Shaping a nanobody against a Desulfomicrobium HPt domain

One glutamate stood out on the helical face of this target, an HPt domain-containing protein from Desulfomicrobium: the CDR2 loop of the starting nanobody wrapped against it, both packing and hydrogen bonding. The structures and binding effects described here were all computed, and only experiments could confirm them.

Target sequence: MMSQSQTLDVEEALRRFNGNMAMFSKLLKRFVEINSNIEEKTAQIVSSGKSEEIFIFFHSIKGGFGNLSAKNLYEKTIVLESFARSGDLESIKKELPSFYDLYDQLKIAVADLEKSNS

Starting nanobody: QVQLQESGGGLVQAGGSLRLSCVASGRTEDITARVWFRQAPGKERKFVAAIGPTIIHYAESVKGRFTISRDNAKNTVHLQMNSLKPEDTAVYYCHSDRYNSDDEYWGKGTQVTVSS

Co-folded model of the target and the binder:
């Protein structure tokens, strides 16, 4: 079982928000809502075969995961970003299922955090 | 500022082994995963392996032959390369970025040459 702190490090994130759980929770919920179709977006960008566009996509969501302290997703997107930098589309496609699994874990963690705060 | 320095390259016969090191110095507290890339003459840089707090990953072409590891006390990452093939001939580069920043860092590279 993967550590919950690696899925979402709430303690680290709260230091950046001066302990403001309500603000952090709001940003988390908004991030998940904006990216509710992440599987479709990712599949579309990867199928384009355009390595530069694929790199820009993974680079952008990497920044988002970093801001939320979603550490395992941050590191996963480093790998995907690196494959895009190499033009290695086959490796990207191979890694997408595990990326989606990690994102599903984040969605569960966000939902669990909202229950704890309600 | 972070500086990455690779070492351990050289000339080796096919089937041989080499161990590369990447030492990070400077303000290293927030650098993240360390990534090895390699570049053969006339080709693009290709991903080789990555290691971070939560992940270890290898390119398919090196799985089972290369092992990446880290020594956090020395800010050093190693790439143990076994069963080397001529197609592994390349300049090997160490790369990292800084958490929550657009900063990224590249080493100058170390040459690995595998003769048949």
């Amino acid at each position: 079982m993967m550590s919950q702190s690696q899925t979402l490090d709430v303690e680290e994130a709260l230091r950046r928000f001066n302990g403001n759980m309500a603000m952090f929770s709001k940003l988390l919920k908004r991030f998940v809502e904006i990216n509710s179709n992440i599987e479709e977006k990712t599949a579309q960008i990867v199928s384009s075969g355009k390595s530069e566009e694929i790199f820009i996509f993974f680079h952008s969501i990497k920044g988002g995961f970093g801001n939320l302290s979603a550490k395992n997703l941050y590191e996963k997107t480093i790998v995907l970003e690196s494959f895009a930098r190499s033009g290695d589309l086959e490796s990207i496609k191979k890694e997408l299922p595990s990326f989606y699994d990690l994102y599903d874990q984040l969605k569960i963690a966000v939902a669990d955090l909202e229950k704890s705060n309600s | 500022q972070v500086q990455l320095q690779e070492s351990g390259g050289g000339l080796v016969q096919a089937g041989g082994s080499l161990r590369l090191s990447c030492v990070a110095s400077g303000r290293t507290e927030d650098i993240t995963a360390r990534v090895w890339f390699r570049q053969a003459p006339g080709k693009e840089r290709k991903f080789v392996a990555a290691i971070g707090p939560t992940i270890i990953h290898y390119a398919e072409s090196v799985k089972g032959r290369f092992t990446i590891s880290r020594d956090n006390a020395k800010n050093t990452v190693h790439l143990q390369m076994n069963s080397l093939k001529p197609e592994d001939t390349a300049v090997y580069y160490c790369h990292s970025d800084r958490y929550n920043s657009d900063d990224e860092y590249w080493g100058k590279g170390t040459q690995v040459t595998v003769s048949s």

Residues are numbered sequentially along each chain, without an antibody scheme. That glutamate was the target's Glu75. Nearby, CDR1 rested on the target's Tyr74 and Ile78, the framework covered its Ser82, Phe83, Arg85 and Ser86, and CDR3 reached from Glu12 to Arg85. Each mutant was built on, and compared with, the best design so far, called the reference. All substitutions were in the nanobody.

Mutant 1 combined p.Ile55Thr in CDR2 with p.Tyr99Ser in CDR3. Ile55 had packed against the target's Glu75 and made a backbone hydrogen bond to it, while Tyr99 had hydrogen bonded to Glu12 and the Gly66 backbone and lain against Gly66 and Tyr74. The pair was predicted to be strongly deleterious. No reliable binding arrangement emerged. Both replacements were smaller and probably gave up packing, but their effects could not be separated.

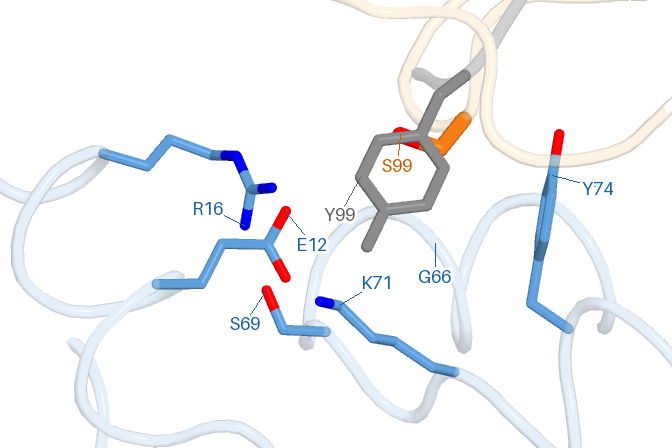
p.Tyr99Ser near target Glu12, Gly66 and Tyr74, with the old side chain gray, the new one orange and target residues blue. In every panel, a dashed line is a polar contact in that particular model; the discussion ignores those that don't recur across predictions.

Mutant 2 carried p.Glu104Gly, at a CDR3 residue that had formed a salt bridge with the target's Arg85. It was expected to be a much weaker binder, and its placement on the target became uncertain. Glycine offers no charge, so the missing ion pair was a likely cause.

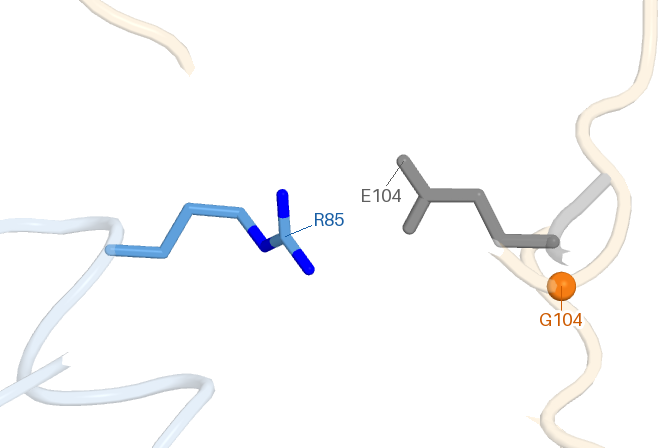
p.Glu104Gly beside the target's Arg85.

Mutant 3 introduced p.Asp97Trp into CDR3. The aspartate had paired with the target's Lys62, though it also lay near the like-charged Glu81. The substitution was predicted to be highly damaging, leaving no dependable model of the complex. Losing the salt bridge, adding a bulky ring, or both presumably outweighed any relief from repulsion.

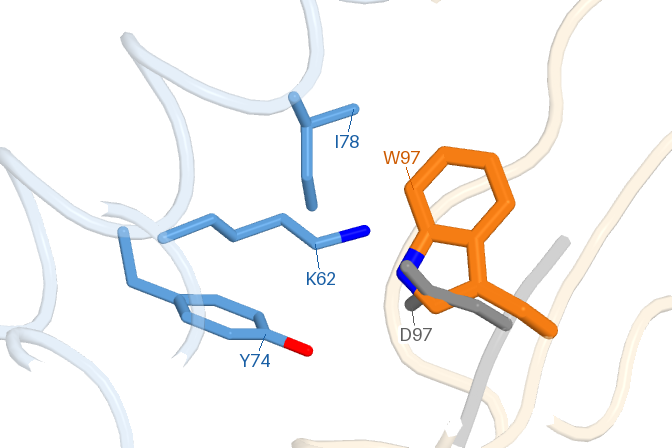
p.Asp97Trp with target Lys62, Tyr74 and Ile78.

Mutant 4 made the CDR3 substitution p.Asp102Ser, where the aspartate had only grazed the target's His59. This was predicted to be neutral, and the reference stayed. Serine made no lasting contact, and Tyr99 lost its hydrogen bond to the target's Glu12. Neither interaction appeared essential.

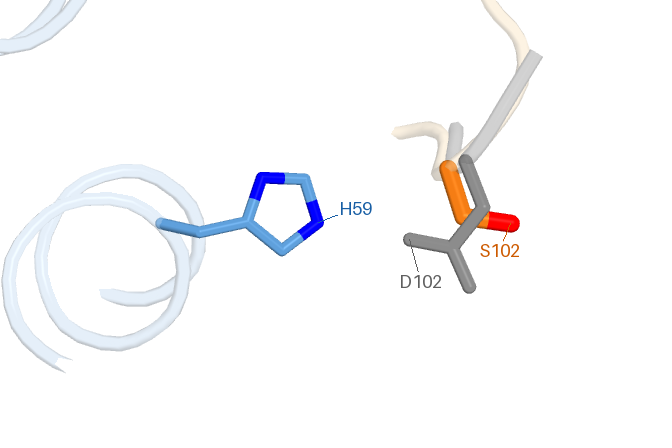
p.Asp102Ser near the target's His59.

Mutant 5 carried p.Glu104Ile, again replacing the partner of the target's Arg85. It was predicted to bind far more weakly and could not be placed with confidence. With glycine and isoleucine faring alike, the common problem seemed to be the absent negative charge, for which hydrophobic bulk was no substitute.

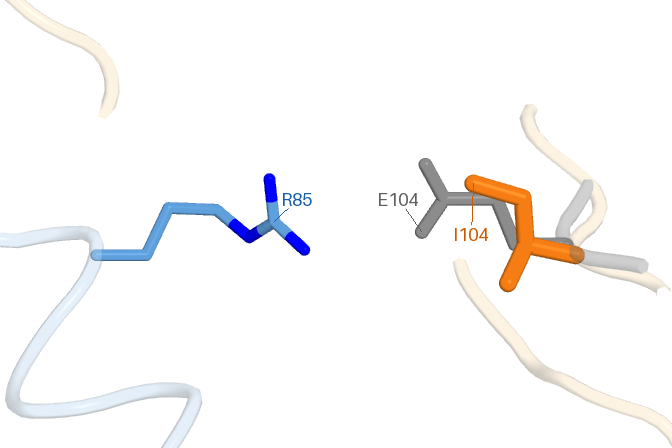
p.Glu104Ile beside the target's Arg85.

Mutant 6 added a carbon in CDR1 through p.Val35Ile. Valine had lightly brushed the target's Ile78 and Ser82. The result was expected to be a weaker binder. Isoleucine did pack against Ile78, but the nanobody's Ile55 lost its backbone hydrogen bond to Glu75. The extra bulk may have nudged CDR2 out of position.

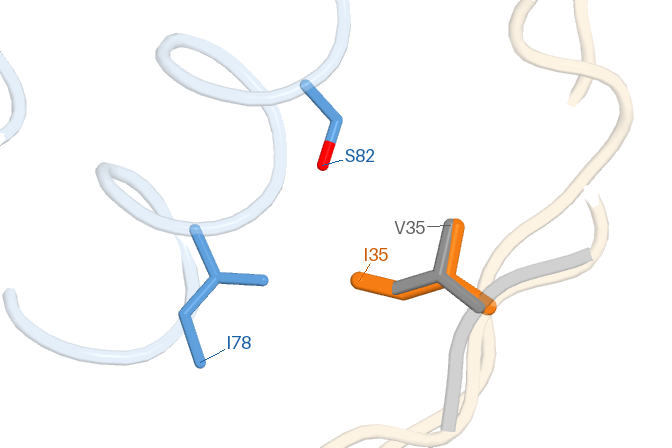
p.Val35Ile facing target Ile78 and Ser82.

Mutant 7 paired p.Ile55Asn with p.Tyr99Ser, altering the residues that had held the target's Glu75 and its Glu12, Gly66 and Tyr74, respectively. The combination was predicted to be severely deleterious, with no convincing bound structure. Ser99 was shared with mutant 1, but both mutants also made position 55 polar, so either change could have been responsible.

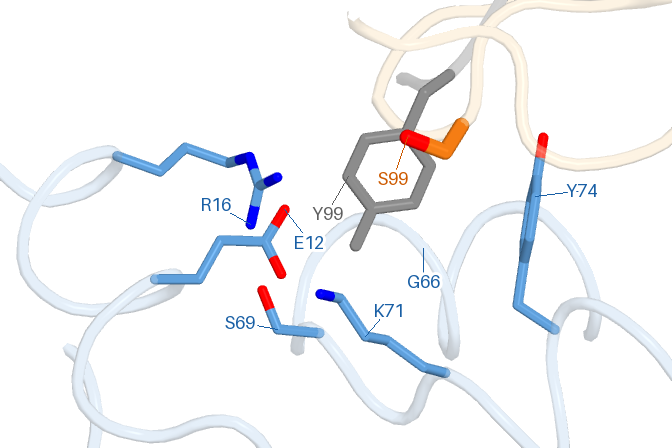
p.Tyr99Ser among target Glu12, Arg16, Gly66 and Tyr74.

Mutant 8 placed p.Gly52Pro in CDR2, where glycine had made only glancing contact with the target's Glu75. It was predicted to bind much more weakly, and the model found no trustworthy fit. So slight a contact could not explain this. Proline may have crowded the loop or restricted its backbone.

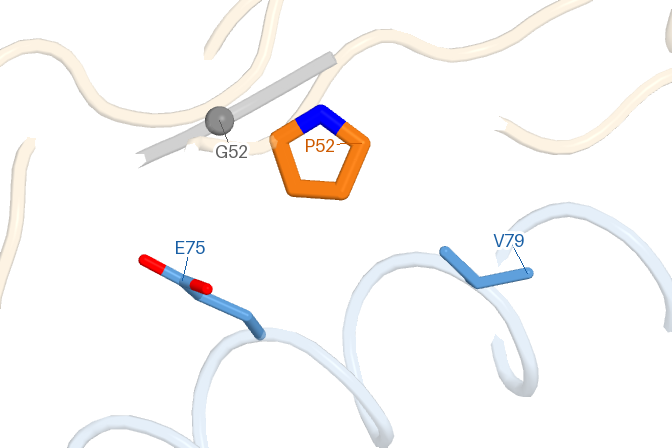
p.Gly52Pro near target Glu75 and Val79.

Mutant 9 carried p.Thr54Ile in CDR2. Threonine had packed against the target's Gln6, Asn72 and Glu75, hydrogen bonding to Glu75 through both backbone and side chain. The substitution was predicted to be beneficial, and this mutant became the reference. Isoleucine gave up the side-chain bond, kept the other contacts and also reached Lys71. Covering the carbon-rich stems of these polar residues was apparently worth more than the hydroxyl.

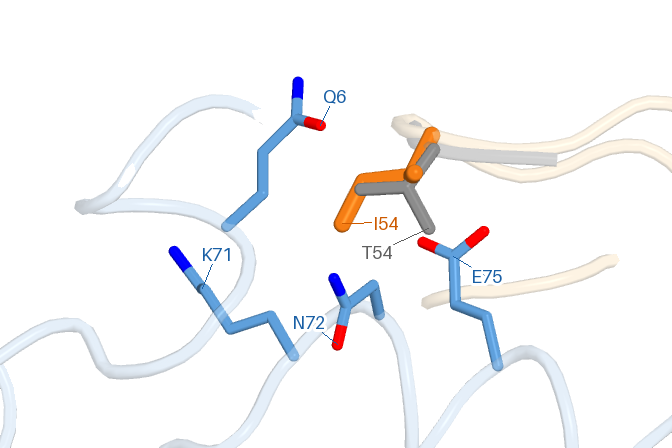
p.Thr54Ile among target Gln6, Lys71, Asn72 and Glu75.

Mutant 10 introduced p.Tyr99Arg, at the tyrosine that had hydrogen bonded to the target's Glu12 and Gly66 and packed on Gly66 and Tyr74. It was predicted to bind more tightly and took over as the reference. Arginine kept the packing and formed a salt bridge with Glu12. That pairing probably outweighed the nearby positive charge of the target's Arg16, the lost Gly66 hydrogen bond, and the loss of packing by the nanobody's Thr32 and Asn100.

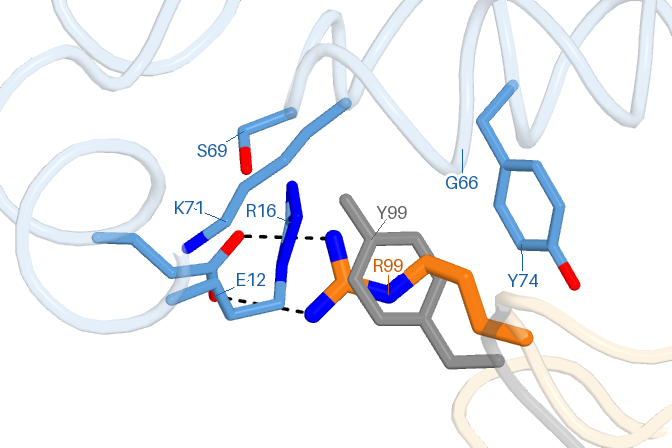
p.Tyr99Arg with target Glu12, Arg16, Gly66 and Tyr74.

Mutant 11 swapped isomers with p.Ile55Leu, where isoleucine had supplied packing and a backbone hydrogen bond to the target's Glu75. This was predicted to be deleterious. Leucine kept both interactions and even added packing against Lys76, so the contacts did not account for the outcome.

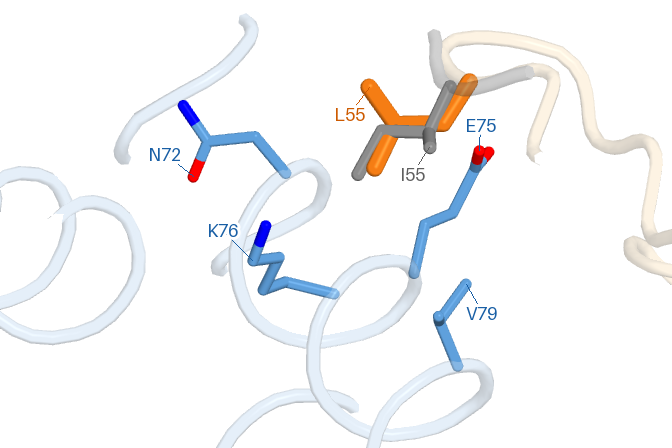
p.Ile55Leu near target Glu75, Lys76 and Val79.

Mutant 12 combined p.Ala33Val in CDR1 with p.Ile55Leu. Alanine had rested on the target's Ile78, and isoleucine on Glu75. Together they were predicted to be advantageous, and both passed into the new reference. Val33 touched Glu75 as well as Ile78, while Leu55 behaved as before. Since leucine alone had been unfavorable, valine likely drove the gain by filling space along the helix, although it was never tried by itself.

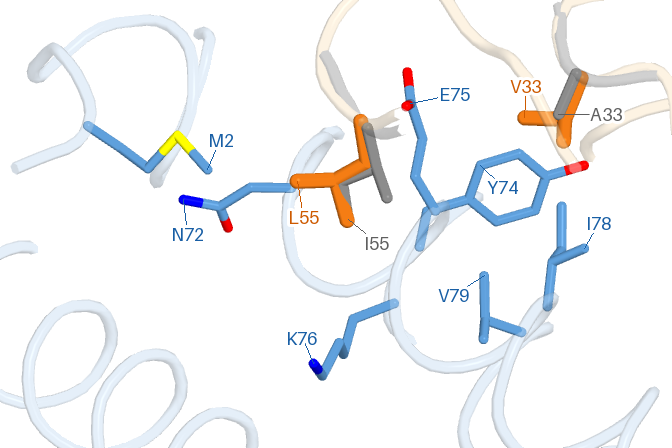
p.Ala33Val and p.Ile55Leu around target Glu75, Lys76 and Ile78.

Mutant 13 removed a CDR1 charge with p.Asp30Asn, at a residue with no persistent target contact. It was predicted to be tolerated, without displacing the reference. Asparagine also stayed clear of the target, which probably explained the indifference. Arg99 gained a hydrogen bond to the target's Gly66 backbone, to no evident benefit.

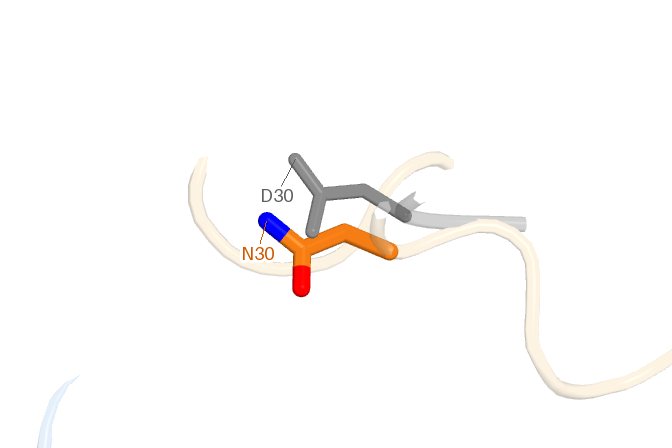
p.Asp30Asn, with no target residue close enough to draw.

Mutant 14 joined p.Leu55Lys to p.Asn100Tyr in CDR3. Leucine had packed on the target's Glu75 and Lys76, and asparagine had hydrogen bonded to the Asn67 backbone. The mutant was expected to be a weaker binder. Lys55 kept its backbone bond to Glu75 but lost the packing and brought positive charge near Lys76. Tyr100 traded its hydrogen bond for packing on Arg16, Gly66 and Asn67. The nanobody's Lys46 gained packing on Ser86, while His57 lost it on Phe83 and Glu95. Either substitution could have been costly.

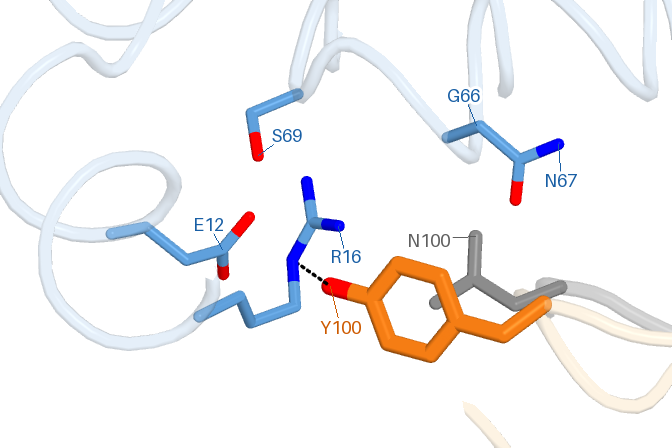
p.Asn100Tyr near target Arg16, Gly66 and Asn67.

Mutant 15 carried p.Thr32Arg in CDR1 and p.Glu104Lys. Threonine had just skimmed the target's Tyr74, while glutamate had paired with Arg85. The combination was predicted to be very damaging. Arg32 formed a salt bridge with Glu75, hydrogen bonded to Gln6 and packed on Tyr74 and the like-charged Lys71, and His57 gained a hydrogen bond to Glu95. Lys104, however, set a positive charge against Arg85. Given mutants 2 and 5, that reversal was the likelier cause, though Arg32 was not isolated.

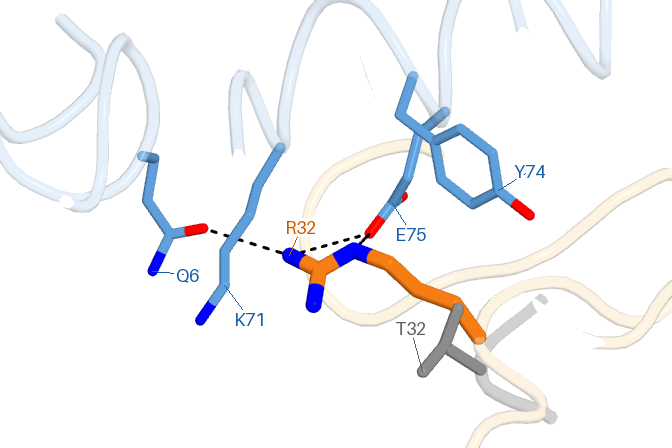
p.Thr32Arg among target Gln6, Lys71, Tyr74 and Glu75.

Mutant 16 introduced p.Gly52Thr at the glycine that lay just within reach of the target's Glu75. It was expected to be a far weaker binder, and no credible complex was obtained. As with proline, the outcome suggested that this spot needed glycine's tiny size or its backbone freedom.

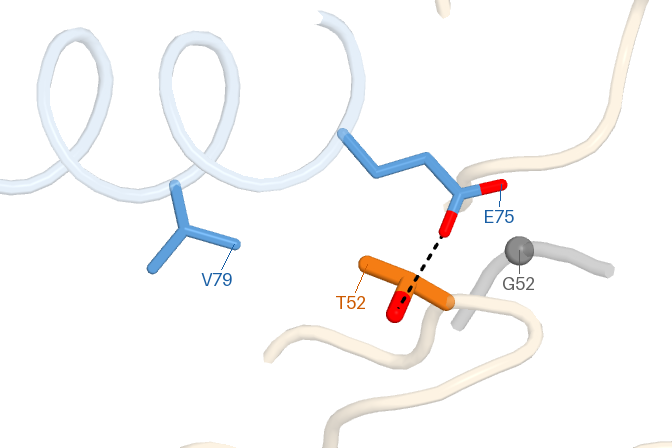
p.Gly52Thr near target Glu75 and Val79.

Mutant 17 enlarged a CDR2 side chain through p.Leu55Trp, where leucine had lain against the target's Glu75 and Lys76. This was predicted to be strongly deleterious. Tryptophan kept those contacts and the backbone hydrogen bond, and also reached the target's Met2, Asn72 and Leu102. However, the nanobody's Ile54 lost its packing on Lys71, and His57 its packing on Phe83 and Glu95. The ring seemed to win its contacts by displacing its neighbors.

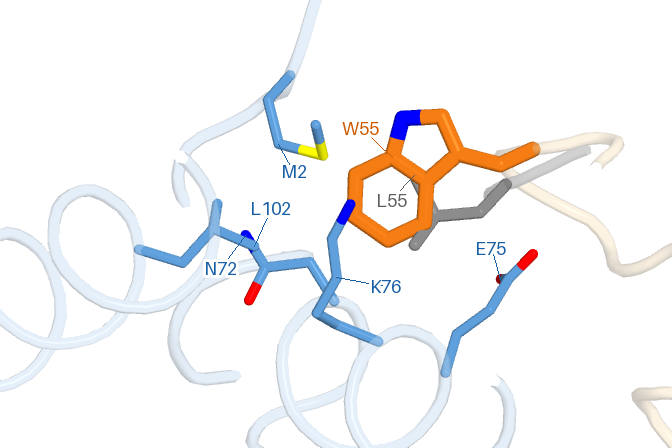
p.Leu55Trp with target Met2, Asn72, Glu75, Lys76 and Leu102.

Mutant 18 made the CDR3 substitution p.Arg98His, at an arginine only marginally in contact with the target's Tyr74. It was predicted to bind more weakly. Histidine was equally peripheral, but Arg99 lost its packing on the target's Gly66 and Tyr74, and Asn100 its hydrogen bond to Asn67. Arg98 may therefore have helped hold the loop in shape.

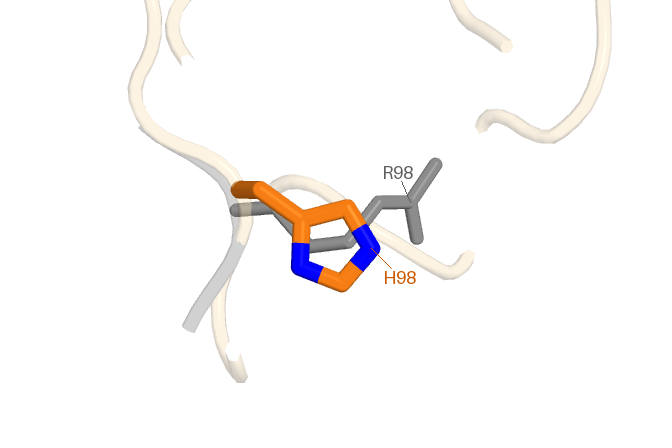
p.Arg98His, with no target residue near enough to show.

The best design overall was mutant 12, carrying p.Ala33Val, p.Thr54Ile, p.Ile55Leu and p.Tyr99Arg. Its interface was modelled with confidence, and it was predicted to bind much more tightly than the starting nanobody.

Final nanobody: QVQLQESGGGLVQAGGSLRLSCVASGRTEDITVRVWFRQAPGKERKFVAAIGPILIHYAESVKGRFTISRDNAKNTVHLQMNSLKPEDTAVYYCHSDRRNSDDEYWGKGTQVTVSS

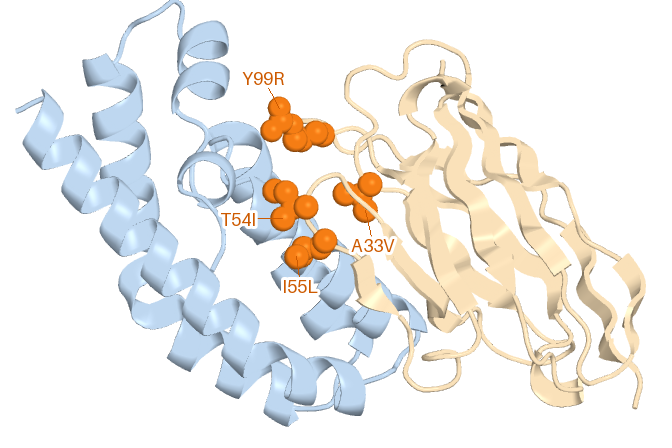
The whole final complex, with the target pale blue, the nanobody pale orange and side chains that differ from the start as orange spheres.

For this target, the predictions favor complementary charges in CDR3: Glu104 opposite the target's Arg85, Asp97 opposite Lys62, and Arg99 reaching Glu12 while lying on Gly66 and Tyr74. Around the target's Glu75 and Ile78 they favor moderately sized aliphatic side chains, namely Val33, Ile54 and isoleucine or leucine at 55, with the CDR2 backbone supplying the hydrogen bonds. The nanobody's Phe37, Lys46, Phe47, His57, Glu60 and Trp106 also carried the modelled interface, though none was varied.

The predictions argue against removing the acids at nanobody positions 97 and 104, replacing Gly52, enlarging Val35, putting tryptophan at 55 or exchanging Arg98 for histidine. Positions 30 and 102 tolerated the small polar replacements tried. Extra contacts were no guarantee of tighter predicted binding, especially when neighboring residues lost theirs.